# Mutating a nanobody against an archaeal response regulatory domain

The target is a response regulatory domain-containing protein from Nitrososphaerota.

Target sequence: MTTVVIVDDEIALIELFSDLFKLENIDVVGVGYDGNQAVELCSKHNPDYLLLDLSMPEFDGFYALEKLQNSTTKIIVTTGLVEENILNQLDQFPILSIQNKPVNFDEVLKVMTPI

Starting nanobody, numbered sequentially along the chain: QVQLQESGGGLVQAGGSLRLSCAVSGIDFSDNDFYWYRQAPGKQRELVAIIFSSGRPKYADSAKGRFTISRDNTKNTVYLQMDNLKPEDTAVYYCNAVHGRYRYWGQGTQVTVSS

Modelled complex:
């Protein structure tokens, strides 16, 4: 069963994604609100995927990306930040996909189910 | 301002049908996904169906085979066709969208299925 951790500082978006993943029989094994929790939850659960918001207070998505560089977890970044500088910074990390907000969930599912 | 207005609820006998409508304004309808939720007395609100911006539908197990979600981009309206209704389908049905950082809800429409 495919497993995912969701990390975003917006509780309403976490709730929506959890509902949507449940319909797809994707197991949400943890939810978190900052980049430090993303690191902790991935260490604890070793999920197949991490859905990671880039812009969060204190410990942002870049913090999590740096700490998770050697993880086997496949990282899907969500961001409202589409500036060239941000995209260039993201190229340094092993990111499966970058999804612009507002997130198209159908596109997230396609990335998570490549067959 | 984003607004969602449900209609089409009512009292129906078991085995009957209803068609719910959700009129949407204040967002670019064709670019958004839409969701039907329901809340039965004493229960948590639950996702029933999704209609993606692509036109692809998804259903909760309780709705599969009986409910059909659809959209009309020319009328900015989302529909939920409910067939073979059962008493356990009795609930307030809510239309939902996400735009920007917020979830938007309609006021709901009551569906009551008598045995």
């Amino acid at each position: 069963m495919t497993t995912v951790v969701i990390v975003d500082d917006e509780i309403a978006l976490i709730e929506l994604f959890s509902d949507l993943f449940k319909l797809e029989n994707i197991d949400v094994v943890g939810v978190g609100y900052d980049g430090n929790q993303a690191v902790e939850l991935c260490s604890k659960h070793n999920p197949d995927y991490l859905l990671l918001d880039l812009s969060m207070p204190e410990f942002d998505g870049f913090y999590a990306l740096e700490k998770l560089q050697n993880s086997t977890t496949k990282i899907i970044v969500t961001t409202g930040l589409v500036e060239e500088n941000i995209l260039n910074q993201l190229d340094q990390f092993p990111i499966l996909s970058i999804q612009n907000k507002p997130v198209n969930f159908d596109e997230v599912l396609k990335v998570m189910t490549p067959i | 301002q984003v607004q969602l207005q449900e209609s089409g609820g009512g009292l129906v006998q078991a085995g009957g049908s209803l068609r719910l409508s959700c009129a949407v304004s204040g967002i670019d309808f064709s670019d958004n996904d839409f969701y039907w939720y329901r809340q039965a007395p004493g229960k948590q609100r639950e996702l029933v169906a999704i209609i993606f911006s692509s036109g692809r539908p998804k259903y909760a197990d309780s709705a599969k085979g009986r409910f059909t979600i659809s959209r009309d981009n020319t009328k900015n309206t989302v529909y939920l066709q409910m067939d073979n209704l059962k008493p356990e389908d009795t609930a307030v049905y809510y239309c939902n969208a996400v735009h920007g950082r917020y979830r938007y809800w309609g006021q709901g429409t009551q569906v009551t299925v008598s045995s």

All structures and effects described here are computed predictions, not measurements, and real binding may differ.

## 1. K58R/G100D

Computed binding goes up with K58R/G100D. In the binder's CDR2, Lys58 forms a salt bridge with target Glu24; arginine keeps it and also reaches target Asp106. Position 100 in CDR3 stays off the target as either glycine or aspartate, while neighbouring Arg101 gains a salt bridge to target Asp9. Arginine's broad charged tip plausibly suits this acidic surface, but the two mutations cannot be credited separately. Both enter the baseline.

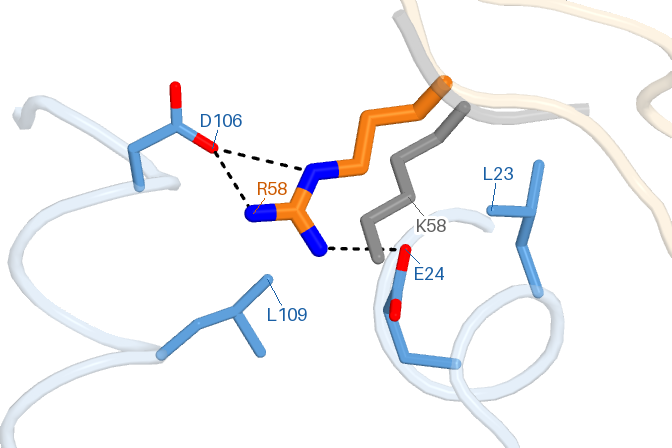
K58R, with the old side chain in gray, the new one in orange, and target Leu23, Glu24, Asp106 and Leu109 in blue. Dashes in these pictures mark polar contacts in a single prediction; the description keeps to bonds found in a majority of the models.

## 2. I50Q/R103E

The I50Q/R103E variant underperforms badly in silico. In the baseline, CDR2 Ile50 rests against target Leu20 and Leu23, and CDR3 Arg103 pairs with target Glu15 and Asp19. The variant cannot be placed reliably on the target, so its contacts are unknown. A polar amide on a hydrophobic patch and an acid facing other acids are both plausible causes. Neither mutation is kept.

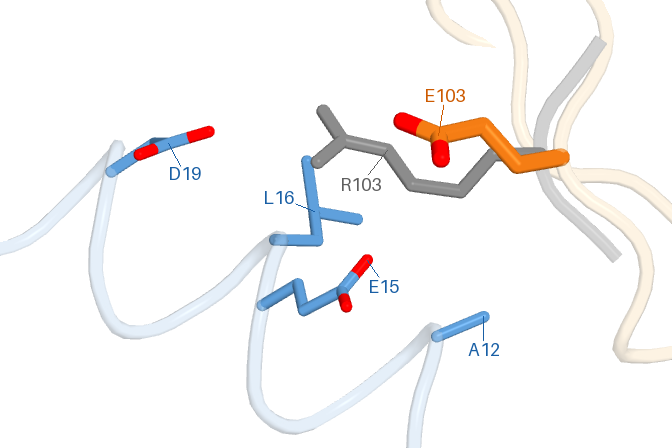
R103E, with the variant overlaid on the baseline's pose, near target Ala12, Glu15, Leu16 and Asp19.

## 3. F52Y

F52Y is predicted to be severely damaging. The binder's CDR2 Phe52 lies against target Phe105 and Asp106, and with tyrosine there the model finds no convincing binding arrangement. The only chemical difference is a hydroxyl, which may lack room or be costly to bury, although no dependable structure confirms this. Phe52 stays.

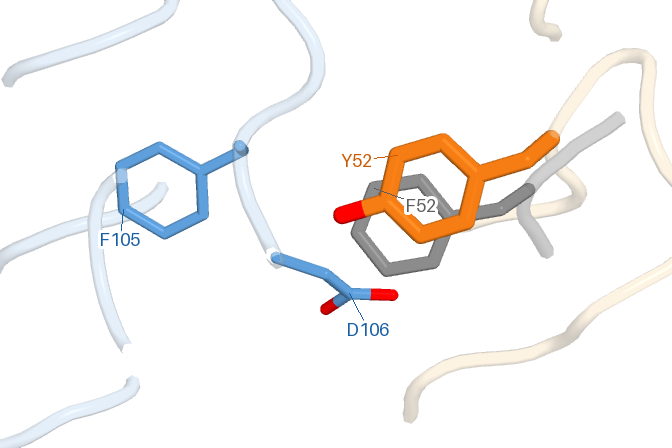
F52Y beside target Phe105 and Asp106.

## 4. Y59I/R101K

Computed binding is essentially unchanged by Y59I/R101K. CDR2 position 59 only grazes target Leu23, whether tyrosine or isoleucine. In CDR3, Arg101 forms salt bridges with target Asp9 and Glu10, whereas lysine simply rests against Glu10. These charge pairs seem to add little, perhaps because water competes for them. The baseline stands.

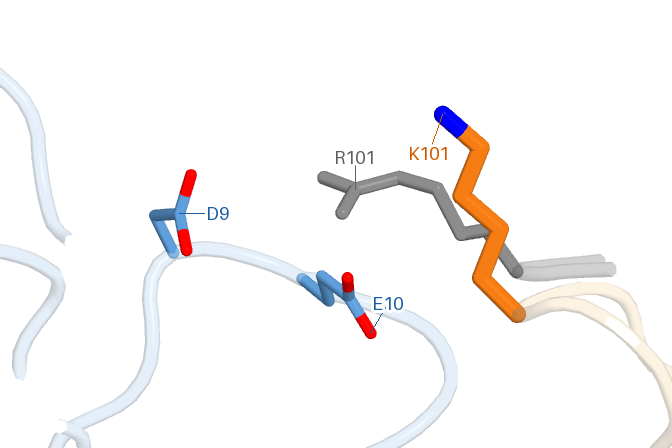
R101K near target Asp9 and Glu10.

## 5. V98Y

V98Y is expected to enhance affinity greatly. The binder's CDR3 Val98 reaches only target Leu16. Tyrosine spreads across Ala12, Leu13 and Leu16 on the same helix and hydrogen-bonds to Glu10 in the adjoining loop. A long side chain with a nonpolar body and a polar tip appears well matched to this site.

Elsewhere, framework Ala60 now meets target Leu23 and framework Asp61 hydrogen-bonds to target Asn25, while binder Arg101 loses its link to target Asp9. Tyr98 joins the baseline.

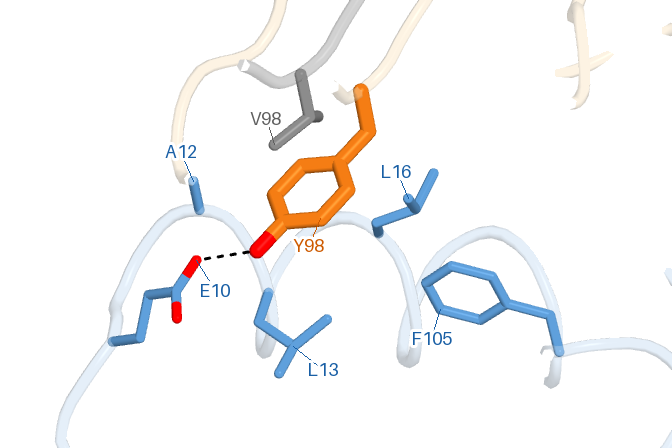
V98Y among target Glu10, Ala12, Leu13, Leu16 and Phe105.

## 6. R103D

With R103D, computed binding goes down sharply. The binder's Arg103 lies along target Ala12 and Leu16 and forms salt bridges with Glu15 and Asp19. The short aspartate makes no lasting contact and brings negative charge toward those same acids. Repulsion is a likely contributor, here and in variant 2, though this result cannot separate it from the loss of arginine's contacts. The mutation is dropped.

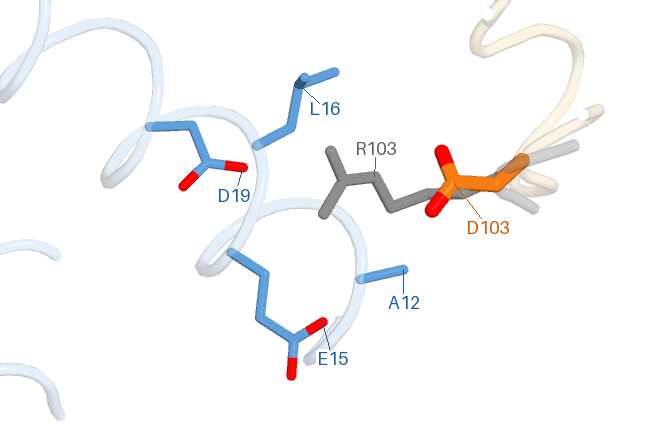
R103D near target Ala12, Glu15, Leu16 and Asp19.

## 7. Y59M

Y59M is predicted to be tolerated, with no gain. Methionine brushes target Leu23 just as lightly as the binder's tyrosine does. Trading a ring for a flexible hydrophobic chain probably matters little because this position lies at the margin of the interface. The baseline keeps Tyr59.

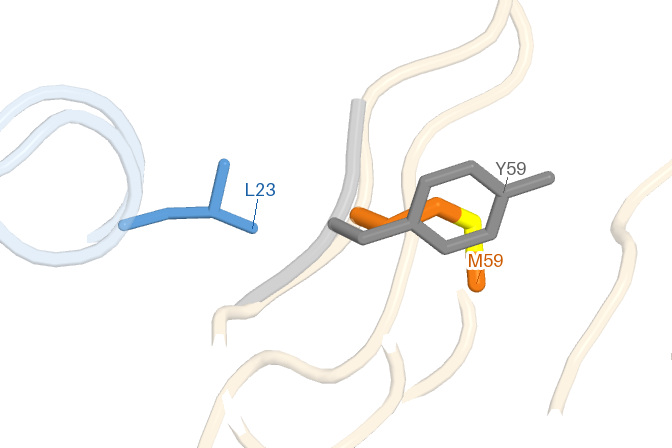
Y59M beside target Leu23.

## 8. R56S/Y98V

R56S/Y98V is far inferior by the score. CDR2 Arg56 forms a salt bridge with target Asp106, albeit close to the like-charged target Lys110, and serine lets go of the target altogether. Valine at binder position 98 gives up target Glu10, Ala12 and Leu13, retaining only Leu16. The framework contacts of Ala60 and Asp61 also disappear.

Undoing the large gain of variant 5 could account for much of the drop, so the cost of R56S itself is unknown. Both mutations are discarded.

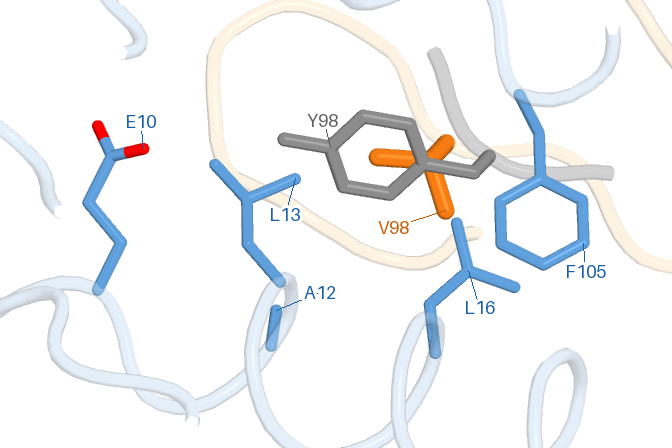
Y98V among target Glu10, Ala12, Leu13, Leu16 and Phe105.

## 9. S54A

The S54A variant matches the baseline in silico. Ser54 in the binder's CDR2 has only a marginal contact with target Asp106, and alanine has none that persists. The hydroxyl therefore seems to contribute little, even next to an acidic residue. The mutation is not carried forward.

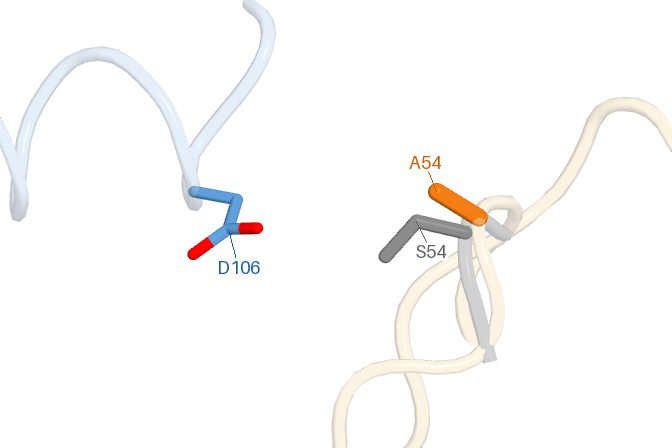
S54A near target Asp106.

## 10. F34M

F34M leaves predicted affinity about where it was. Neither phenylalanine nor methionine at this CDR1 position engages the target consistently. The side chain probably serves the nanobody's own fold, where one sizeable hydrophobic residue can often stand in for another. Phe34 remains.

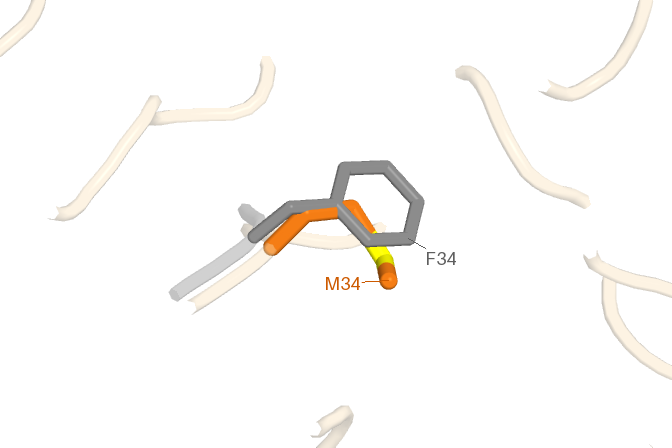
F34M, with no target residue close enough to be drawn.

## 11. Y35W

Y35W is predicted to be advantageous. In the baseline, CDR1 Tyr35 contacts only target Leu16. Tryptophan extends over Leu16, Leu20 and Phe105, and binder Tyr98 now leans against target Glu10 as well as hydrogen-bonding to it. The larger indole ring likely fills this hydrophobic patch more completely, linking residues that are distant in the target's sequence. Trp35 becomes part of the baseline.

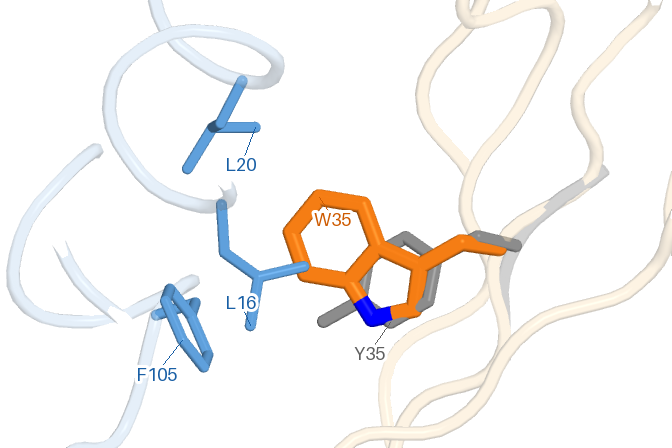
Y35W against target Leu16, Leu20 and Phe105.

## 12. Y98K

Computed binding holds steady with Y98K. Like the binder's tyrosine, lysine covers target Ala12, Leu13 and Leu16, and it replaces the hydrogen bond to Glu10 with a salt bridge. Taken with the valine results, this suggests that the site needs reach, a nonpolar stretch and a tip that can pair with Glu10, and that an aromatic ring is optional. With nothing gained, Tyr98 stays.

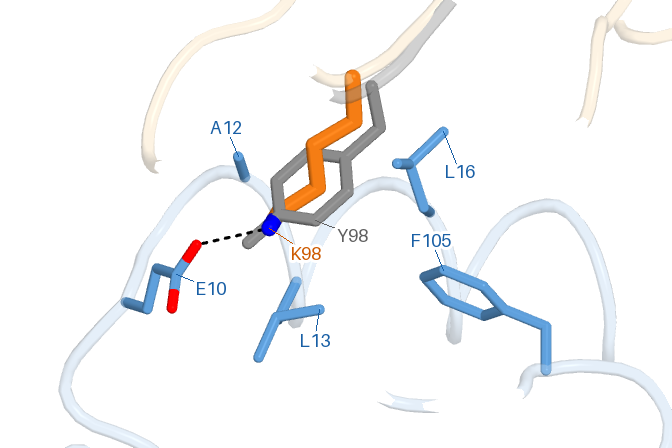
Y98K among target Glu10, Ala12, Leu13, Leu16 and Phe105.

## 13. R103S

R103S performs about as well as the baseline in silico. Serine gives up the binder's salt bridges to target Glu15 and Asp19 and only skims Ala12 and Leu16. Meanwhile, binder Tyr98 picks up target Phe105 and binder Ile50 loses target Leu20.

Arginine's charge pairs thus look dispensable, at least with Trp35 present. The large drop with aspartate more likely reflects added negative charge than missing contacts. The baseline retains Arg103.

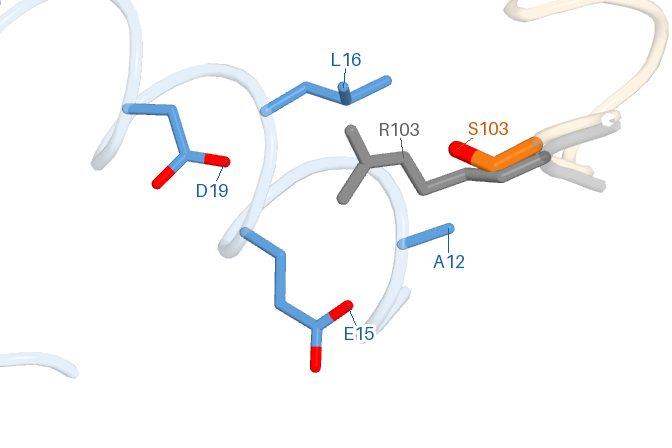
R103S near target Ala12, Glu15, Leu16 and Asp19.

## 14. D33I/W35I

D33I/W35I is expected to reduce affinity substantially. In CDR1, isoleucine at 33 makes firmer contact with target Phe105 than aspartate does. Isoleucine at 35, however, loses target Leu20 and Phe105 and hardly reaches Leu16. Binder Phe52, Tyr98 and Arg103 also shed contacts, although Arg58 regains a salt bridge to target Asp106 that had lapsed in the baseline.

Removing the large ring probably leaves the hydrophobic patch underfilled, but neither mutation is tested alone. Neither is kept.

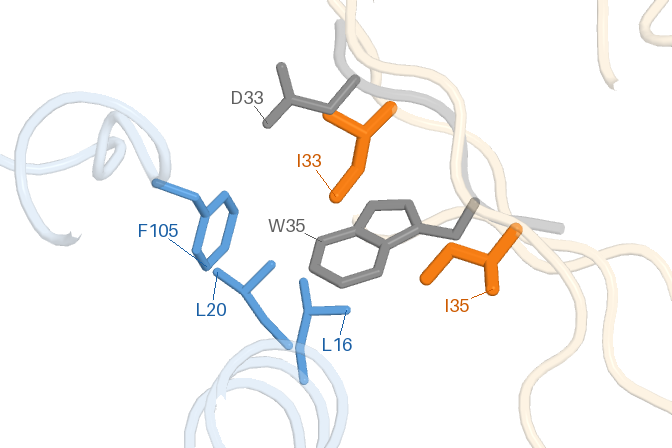
W35I and D33I near target Leu16, Leu20 and Phe105.

## 15. Y59E

Y59E is neutral by the score. Glutamate has the same faint contact with target Leu23 as tyrosine, and binder Tyr98 gains a contact with target Phe105. An acid is accepted here, unlike at binder position 103, presumably because this peripheral side chain does not face the target's acidic residues. The baseline is unchanged.

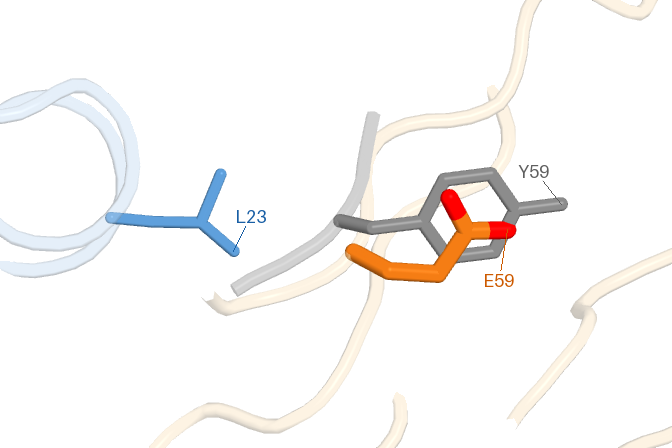
Y59E beside target Leu23.

## 16. F52V

Computed binding falls steeply with F52V. Valine loses the contact that the binder's Phe52 makes with target Phe105 and scarcely reaches Asp106. Binder Trp35 also comes away from target Leu20, and a renewed salt bridge between binder Arg58 and target Asp106 does not compensate. Since both the smaller valine and the more polar tyrosine fare badly, the site appears to favor phenylalanine's particular size and nonpolar ring. Phe52 is retained.

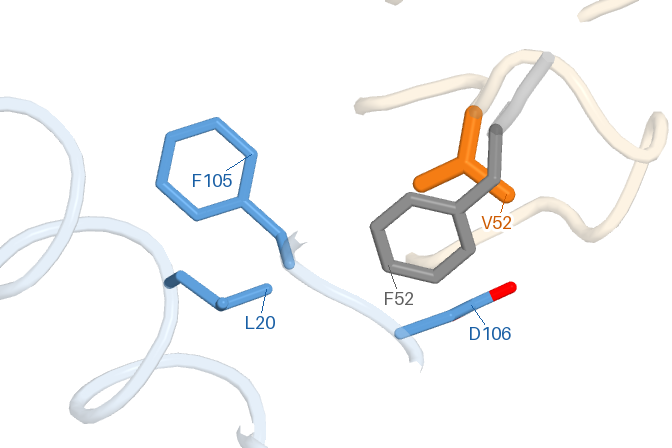
F52V near target Leu20, Phe105 and Asp106.

## 17. R101H

R101H is expected to have little effect on affinity. Histidine still rests against target Glu10, with a hydrogen bond in place of the salt bridge made by the binder's arginine. This agrees with the lysine in variant 4 and suggests that a charge pair is not required here. Arg101 stays in the baseline.

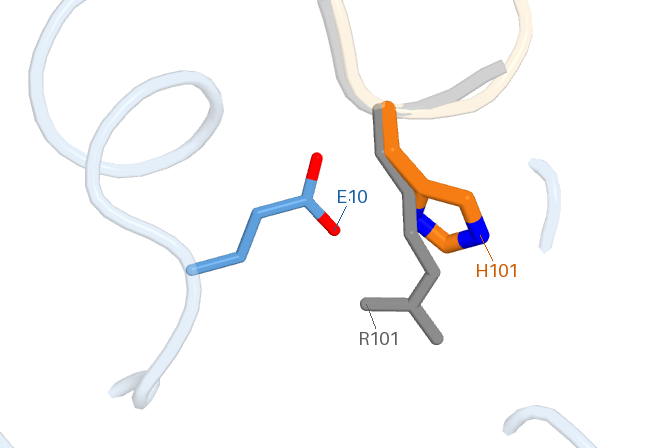
R101H beside target Glu10.

## 18. R56K/Y59L

The pair R56K/Y59L is predicted to be tolerated without improving on the baseline. Lysine at binder position 56 preserves the salt bridge to target Asp106 and no longer sits close to target Lys110, while binder Arg58 also pairs with Asp106. Leucine at 59 remains at the fringe of target Leu23. The charge arrangement looks tidier, yet it brings no computed benefit, and neither mutation is adopted.

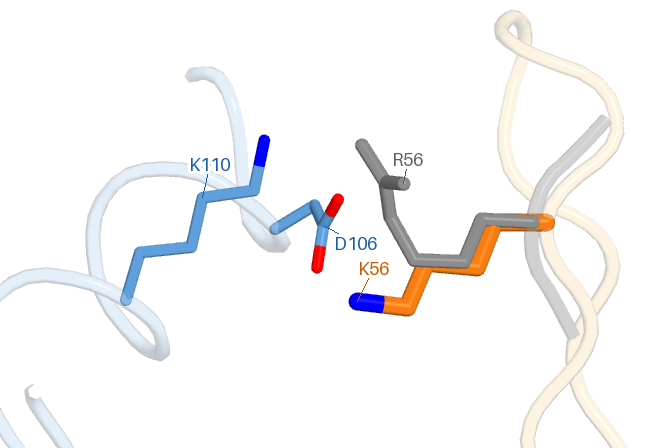
R56K near target Asp106 and Lys110.

## 19. R103Y

R103Y underperforms the baseline in silico. Tyrosine keeps contact with target Ala12 and Leu16 and exchanges the salt bridges for hydrogen bonds to Glu15 and the Ala12 backbone. Nearby, binder Tyr98 gains target Phe105 but no longer lies against Glu10 or Ala12.

Lost salt bridges are an unlikely explanation on their own, since serine is tolerated without them. The rigid ring may instead nudge Tyr98 out of its preferred position. The mutation is not kept.

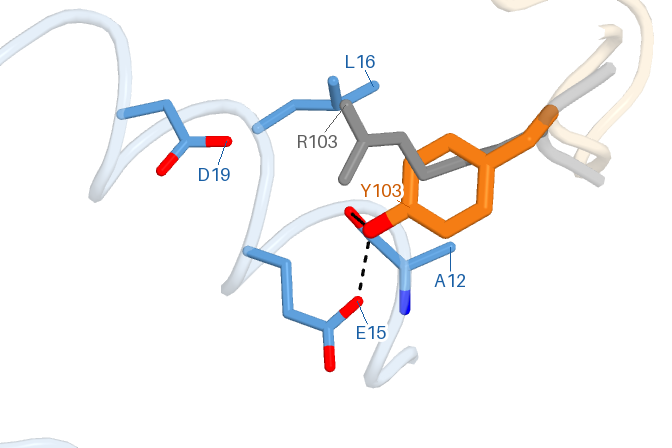
R103Y near target Ala12, Glu15, Leu16 and Asp19.

## The best design and what the target favors

The best design is variant 11, which carries Y35W/K58R/V98Y/G100D. It is far superior to the starting nanobody by the score, and its interface is modelled with confidence.

Final sequence: QVQLQESGGGLVQAGGSLRLSCAVSGIDFSDNDFWWYRQAPGKQRELVAIIFSSGRPRYADSAKGRFTISRDNTKNTVYLQMDNLKPEDTAVYYCNAYHDRYRYWGQGTQVTVSS

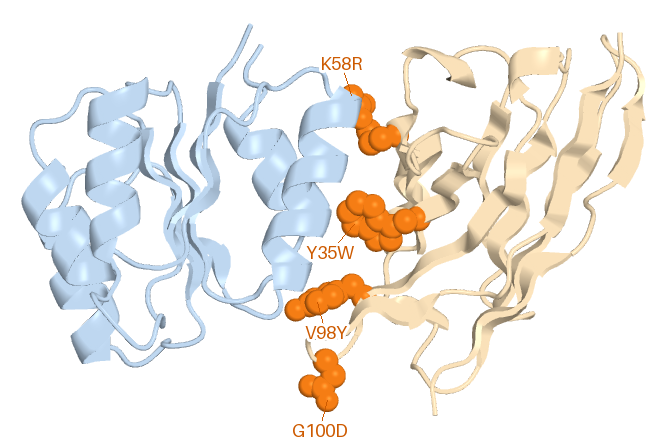
The final complex, with the target in pale blue, the binder in pale orange and the side chains that differ from the start as orange spheres.

The predictions favor thorough coverage of the target's hydrophobic helical face, formed by Ala12, Leu13, Leu16, Leu20, Leu23 and Phase-adjacent Phe105. Three binder positions stand out. Position 98 does best with a long side chain, tyrosine or lysine, that crosses the helix and ends in a partner for target Glu10. Position 35 favors tryptophan, which spans target Leu16, Leu20 and Phe105. Position 52 favors phenylalanine against target Phe105 and Asp106. Binder Leu47 and Ile50 add nonpolar cover around target Leu20 and Leu23, and binder Tyr37 hydrogen-bonds to target Asp19, though none of these is tested alone.

Around this core, the target's acids pair with binder arginines: Arg56 with Asp106, Arg58 with Glu24, Arg101 with Glu10, and Arg103 with Glu15 and Asp19. Individual salt bridges appear less important than the core, since histidine serves at 101 and serine at 103. Binder positions 34, 54 and 59 accept the substitutions tried but offer no predicted gain.

The predictions argue against an acid or a tyrosine at binder position 103, against valine at 98, and against either shrinking Phe52 or adding a hydroxyl to it. A smaller aliphatic residue at 35 and a polar one at 50 also look risky, although that evidence comes only from double mutants.